Student: The target is a SnoaL-like domain-containing protein from Micrococcaceae.

Target sequence: MTAETTTAARGVDADVEAIRRLTHEYSWAVDNARLDDIVALFAEDAEWDVTAFGMEVVRGTEAIRAFYTGLIENTTHRCHLALNHRIDVDGDTAAATVYIHAFVTTGDGRRDESLGYYADSYVRTSQGWKFQRRAAYPLLPAPPAPV

Starting binder: RNSYKFLFFIAYWYMKYLLRKLARRYGGRAERLVRRFLRRLKRSIDRLIRVDLTFDEFRRIMRRFWREFRRFERRLLRRFR

Structure prediction before any mutation:
Amino acid sequence: MTAETTTAARGVDADVEAIRRLTHEYSWAVDNARLDDIVALFAEDAEWDVTAFGMEVVRGTEAIRAFYTGLIENTTHRCHLALNHRIDVDGDTAAATVYIHAFVTTGDGRRDESLGYYADSYVRTSQGWKFQRRAAYPLLPAPPAPV
Amino acid sequence: RNSYKFLFFIAYWYMKYLLRKLARRYGGRAERLVRRFLRRLKRSIDRLIRVDLTFDEFRRIMRRFWREFRRFERRLLRRFR
Repeated sequence: MTAETTTAARGVDADVEAIRRLTHEYSWAVDNARLDDIVALFAEDAEWDVTAFGMEVVRGTEAIRAFYTGLIENTTHRCHLALNHRIDVDGDTAAATVYIHAFVTTGDGRRDESLGYYADSYVRTSQGWKFQRRAAYPLLPAPPAPV
Repeated sequence: RNSYKFLFFIAYWYMKYLLRKLARRYGGRAERLVRRFLRRLKRSIDRLIRVDLTFDEFRRIMRRFWREFRRFERRLLRRFR
């Protein structure tokens, strides 16, 4: 690694910190029902990919808004703990894996939690880093046994 | 055990929002059809939350719910516009 690596490493560290902050802003915005703030974190053509759970991809900021409106309207409390980030920056794009421990409650007193991970991609825009794709996967339960 | 089954409710809430928004454009008959569809779906989910499901069974059921939702959505659009 050379002088180019030293300068790039300082820029990469700032980008890593900005992306980590973006994922924490997502958690805060969802938890506090800040719908406009949630949507602003996504690129206009971004994908919220929940297909690992048999759902359809939620594509574009209008559909993402609808998805989170549904969540917010039907829950009383939310908590998203984003942990164990592994972030790789490559110029104006980046990728990450992030563990997510999420909790929700509903008005009928039901409390649920899940443990999973996000596979994210990000893009640098004139307004800062944004989600280009966030894909959710189960971490628990274990995969089905082989046949 | 039941952590991924909560996603049935998340999917239901999203479908509910989408269908109610659509039905409001077409008035009371469309809204009644949507309420009937959502009641049936919710009843199924309430039953499933009490049953142990493998992840593959969960995914298969979730995909079926999405197919049923899209089929119902298409029928509304054809009938009312």

Tutor: All structures and mutation effects here are computed predictions, not measurements.

Student: What happens with binder mutations serine 3 to leucine, alanine 11 to glycine and tyrosine 14 to arginine?

Tutor: The design ranks worse than the start, which remains the baseline. In the binder's first helix, Tyr14 lies against target Val58, Ala66 and Phe67, and Ala11 against target Met55. Both replacements lose that packing, probably leaving nonpolar surface uncovered.

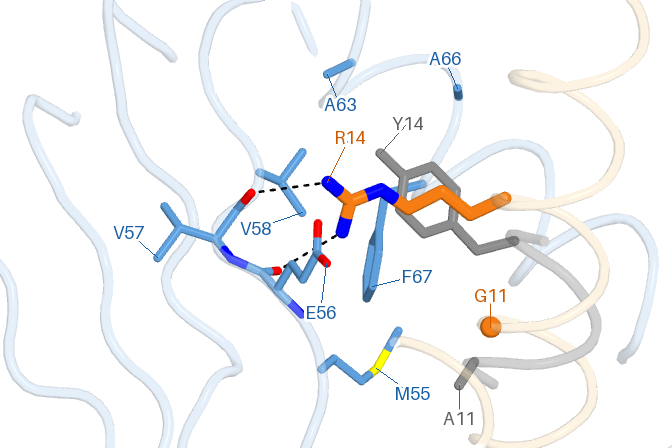
Tyrosine 14 to arginine and alanine 11 to glycine (old gray, new orange) beside target Met55, Val58 and Phe67 (blue). Only one of the repeated predictions is pictured each time, with dashes for its possible hydrogen bonds; the text goes by what most predictions agree on, which may be fewer bonds.

Student: And serine 3 to threonine with phenylalanine 6 to valine?

Tutor: The ranking hardly moves, so the baseline stays. Thr3, in the binder's opening loop, hydrogen-bonds to the backbone of target Glu113. Valine is smaller than phenylalanine but still supplies nonpolar contact with target Val104.

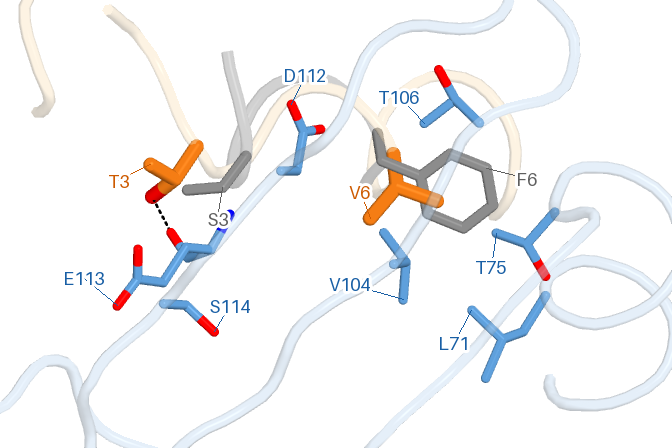
Phenylalanine 6 to valine and serine 3 to threonine near target Val104 and Glu113.

Student: What about phenylalanine 6 to tryptophan, lysine 16 to arginine and arginine 59 to lysine?

Tutor: A large predicted loss. Binder position 16 loses its hydrogen bond to target Asn74, and position 59, in the third helix, now only grazes target Ala52 and Phe53. The tryptophan still meets target Val104, so those losses may matter more.

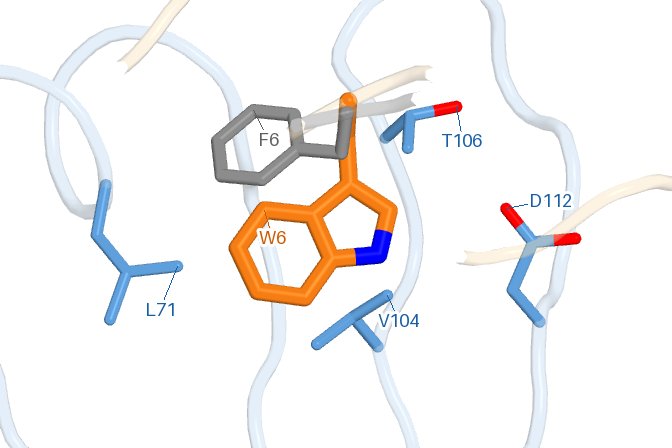
Phenylalanine 6 to tryptophan near target Leu71 and Val104.

Student: Tryptophan 66 to phenylalanine with phenylalanine 69 to tyrosine?

Tutor: The modelled interaction gets stronger, and this becomes the baseline. The smaller ring at binder position 66 still covers target Met55 and Glu56, while the new tyrosine only brushes the latter. Binder Tyr14 gains packing and a hydrogen bond with that glutamate, so the benefit may be indirect.

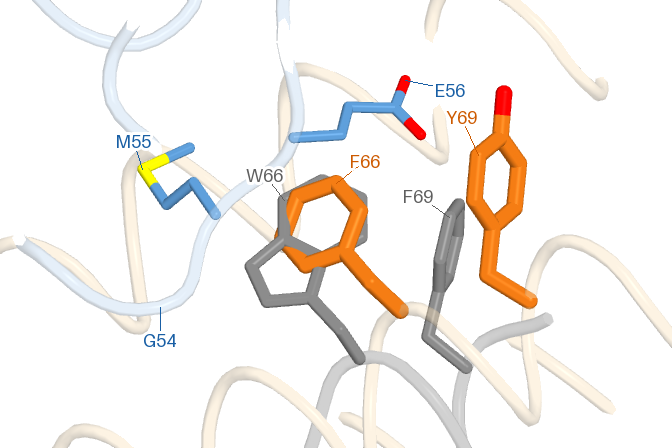
Tryptophan 66 to phenylalanine and phenylalanine 69 to tyrosine beside target Met55 and Glu56.

Student: How about tyrosine 14 to tryptophan and phenylalanine 55 to serine?

Tutor: That ranks far worse. Tryptophan lacks the tyrosine hydroxyl, and it loses both the bond to target Glu56 and the packing on target Ala63, Ala66 and Phe67. Serine gives up the ring's contact with target Phe53 and Pro138, so two hydrophobic patches suffer together.

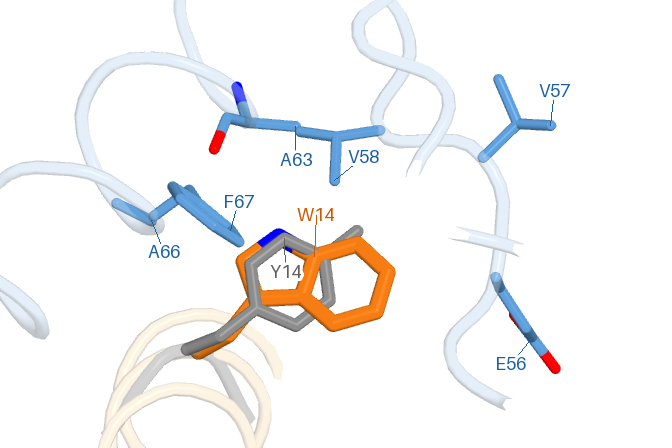
Tyrosine 14 to tryptophan near target Glu56, Val58 and Phe67.

Student: Arginine 1 to tyrosine, phenylalanine 6 to glycine and arginine 70 to valine?

Tutor: The predicted effect is negative. Glycine has no side chain to rest on target Val104 and Thr106, and valine cannot keep the salt bridge to target Glu56. Either could explain it; binder position 1 has little contact to lose.

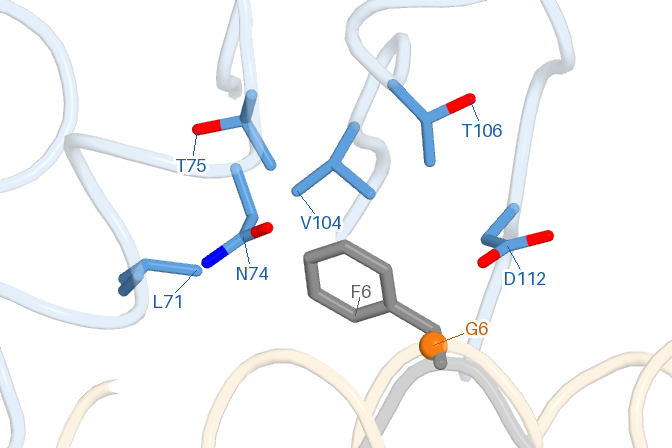
Phenylalanine 6 to glycine beside target Val104 and Thr106.

Student: What about serine 3 to arginine, isoleucine 10 to valine and tryptophan 13 to serine?

Tutor: A predicted gain, and all three enter the baseline. Binder Arg3 adds contact with target Ser114 and a hydrogen bond to the target's Glu113 backbone. Valine preserves the packing on target Phe67, Gly70 and Leu71. Binder Ser13 trades bulky ring packing for hydrogen bonds to target Glu73 and Asn74, plausibly suiting that polar spot, though no mutation can be credited alone.

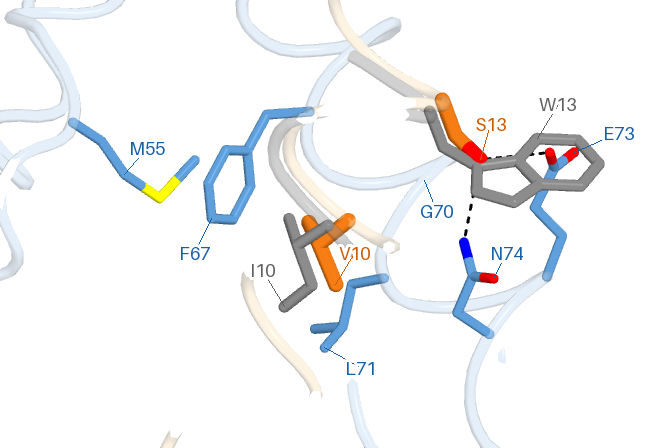
Isoleucine 10 to valine and tryptophan 13 to serine near target Phe67, Glu73 and Asn74.

Student: Phenylalanine 9 to asparagine and arginine 24 to lysine?

Tutor: They are predicted to be tolerated, but are not kept. Binder position 9 bonds to target Asn74 through its backbone, which needs no ring, and position 24 makes no lasting target contact.

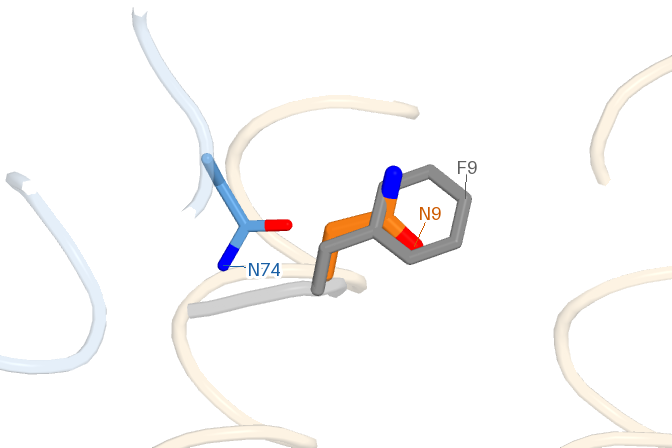
Phenylalanine 9 to asparagine beside target Asn74.

Student: And phenylalanine 9 to asparagine with arginine 59 to glutamine?

Tutor: This ranks level with the baseline, which stays. Glutamine exchanges arginine's packing on target Phe53 for a hydrogen bond to the backbone of target Ala52, perhaps an even trade.

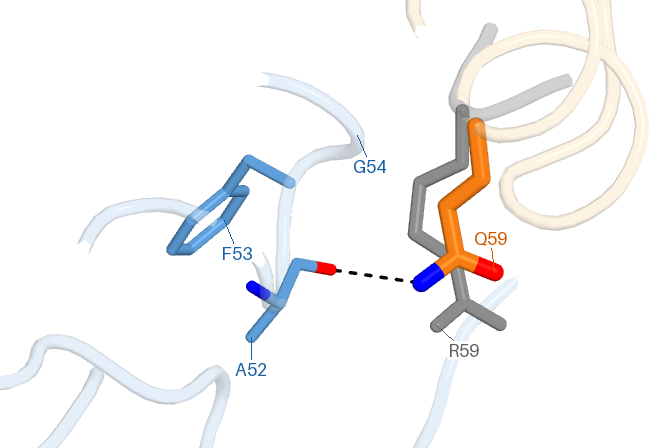
Arginine 59 to glutamine near target Ala52 and Phe53.

Student: Arginine 1 to glycine, phenylalanine 6 to leucine and phenylalanine 9 to asparagine?

Tutor: The predicted effect is neutral, so nothing carries forward. Leucine still sits against target Thr75 and Val104, suggesting this patch accepts a nonpolar side chain without a ring.

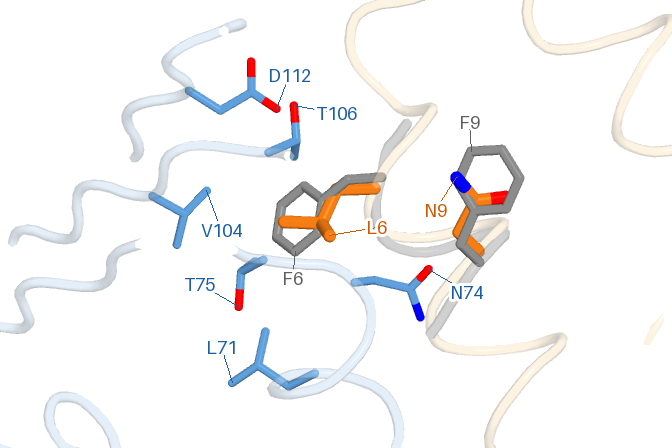
Phenylalanine 6 to leucine and phenylalanine 9 to asparagine beside target Asn74, Thr75 and Val104.

Student: What do lysine 5 to glutamate and tyrosine 26 to leucine do?

Tutor: Little to the ranking; the baseline holds. Binder Glu5 forms a salt bridge with target Arg110 but also approaches the negative target Asp108, so attraction and repulsion may cancel. Binder position 26 stays off the interface.

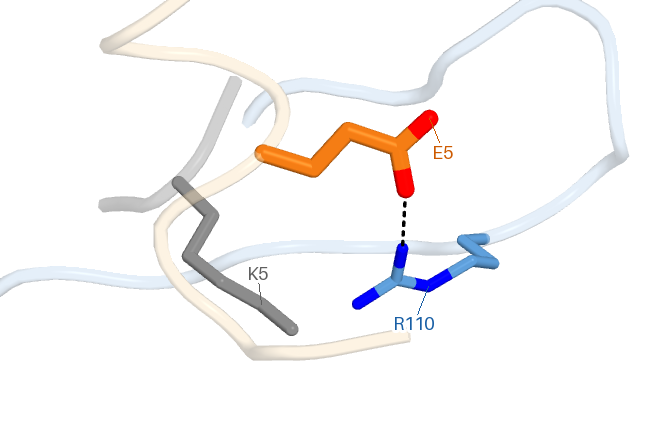
Lysine 5 to glutamate near target Arg110.

Student: Arginine 1 to glycine with leucine 77 to arginine?

Tutor: The modelled interaction is essentially unchanged, and neither is kept. Binder Arg1 only skims target Arg110, and neither residue at binder position 77 engages the target.

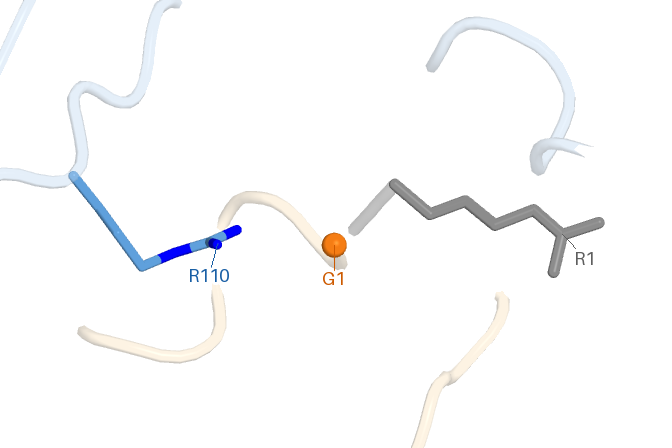
Arginine 1 to glycine with target Arg110.

Student: How about serine 13 to histidine and methionine 62 to arginine?

Tutor: The pair is predicted to be damaging. Histidine keeps the hydrogen bond to target Asn74 but loses the one to Glu73. Arginine retains methionine's contact with target Gly54 and Met55 and even bonds to the neighbouring Phe53 backbone, yet its charge may be costly on that largely nonpolar surface.

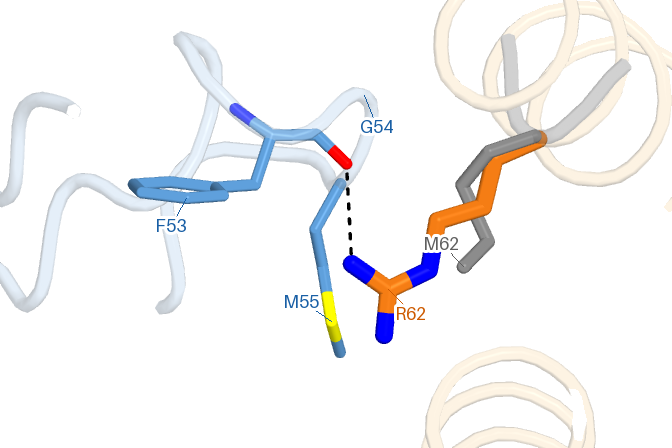
Methionine 62 to arginine beside target Phe53, Gly54 and Met55.

Student: Phenylalanine 9 to asparagine, lysine 21 to alanine and phenylalanine 66 to isoleucine?

Tutor: The design ranks about the same and is not adopted. Isoleucine covers target Met55 and Glu56 as the ring does. Alanine drops the salt bridge to target Glu62, which seems dispensable here.

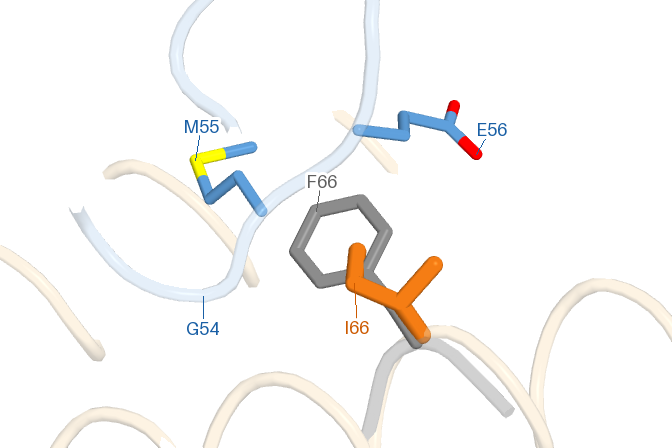
Phenylalanine 66 to isoleucine near target Met55 and Glu56.

Student: And phenylalanine 9 to serine, tyrosine 14 to isoleucine and phenylalanine 55 to valine?

Tutor: The modelled interaction gets weaker. Isoleucine reaches target Ala66 and Phe67 but no longer Glu56, Val58 or Ala63, and valine loses target Phe53 and Pro138. Being hydrophobic may not suffice without reach, although the binder also shifts position, blurring the cause.

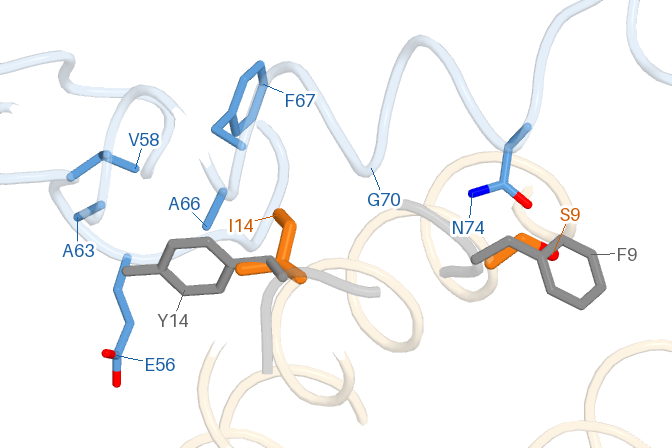
Tyrosine 14 to isoleucine and phenylalanine 9 to serine near target Glu56, Phe67 and Asn74.

Student: Arginine 1 to phenylalanine, arginine 3 to lysine and phenylalanine 6 to tryptophan?

Tutor: No clear predicted gain or loss, so the baseline stands. Lysine preserves the bond to the target's Glu113 backbone. Tryptophan fits against target Leu71, Thr75, Val104 and Thr106 and hydrogen-bonds to target Asp112. The earlier loss with this tryptophan therefore probably reflects its companion mutations or the different baseline.

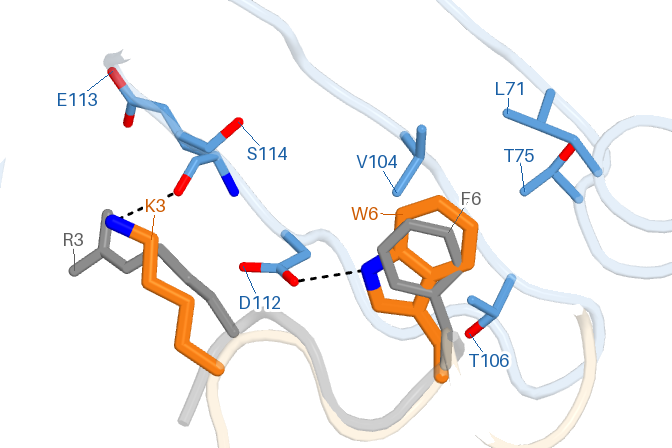
Phenylalanine 6 to tryptophan and arginine 3 to lysine beside target Val104, Asp112 and Glu113.

Student: Phenylalanine 6 to leucine, phenylalanine 9 to asparagine and phenylalanine 58 to alanine?

Tutor: These are predicted to be tolerated, without replacing the baseline. Alanine loses contact with target Phe53, but binder Leu7 and Phe55 also cover that ring and may be enough.

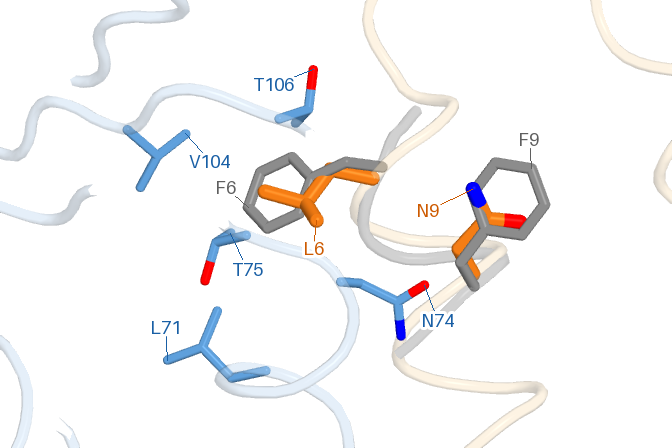
Phenylalanine 6 to leucine and phenylalanine 9 to asparagine near target Asn74 and Val104.

Student: What about arginine 1 to aspartate, leucine 7 to isoleucine and phenylalanine 66 to serine?

Tutor: That ranks worse. Serine bonds to the target's Gly54 backbone but gives up packing on target Met55 and Glu56, and binder Tyr14 loses its hydrogen bond. Isoleucine hardly reaches target Phe53, and aspartate approaches the like-charged target Asp108. Any of these could contribute.

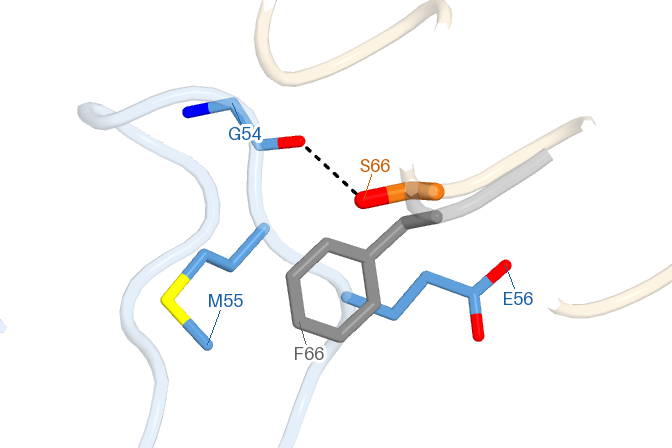
Phenylalanine 66 to serine beside target Gly54, Met55 and Glu56.

Student: Which design is best overall?

Tutor: The one combining serine 3 to arginine, isoleucine 10 to valine, tryptophan 13 to serine, tryptophan 66 to phenylalanine and phenylalanine 69 to tyrosine. It ranks far better than the start, with a confidently predicted interface.

Its sequence: RNRYKFLFFVAYSYMKYLLRKLARRYGGRAERLVRRFLRRLKRSIDRLIRVDLTFDEFRRIMRRFFREYRRFERRLLRRFR

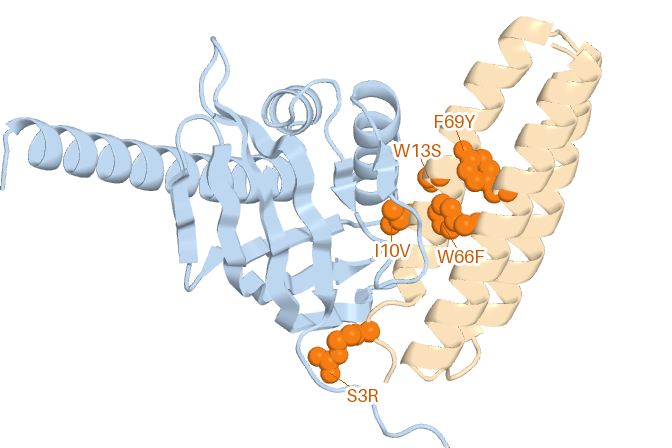
The final complex, with the target pale blue, the binder pale orange and mutated side chains as orange spheres.

Student: So what does this target want from a binder?

Tutor: The predictions favor nonpolar packing from two helices, edged with hydrogen bonds, though grouped mutations make each position's role an inference. Binder Tyr14 spans target Val58, Ala63, Ala66 and Phe67 while bonding to Glu56, and binder Phe55 covers target Phe53 and Pro138. Binder position 6 suits hydrophobic residues of various sizes against target Val104, while position 66 suits phenylalanine or isoleucine against target Met55. Binder Leu7, Val10 and Met62 fill out the packing.

Among polar contacts, they favor binder Ser13 facing target Glu73 and Asn74, arginine or lysine at binder position 3 along the target's Glu113 backbone, and binder Arg70 paired with target Glu56. They argue against replacing the binder's Tyr14 or Phe55, cutting position 6 to glycine or 66 to serine, and combining histidine at 13 with arginine at 62.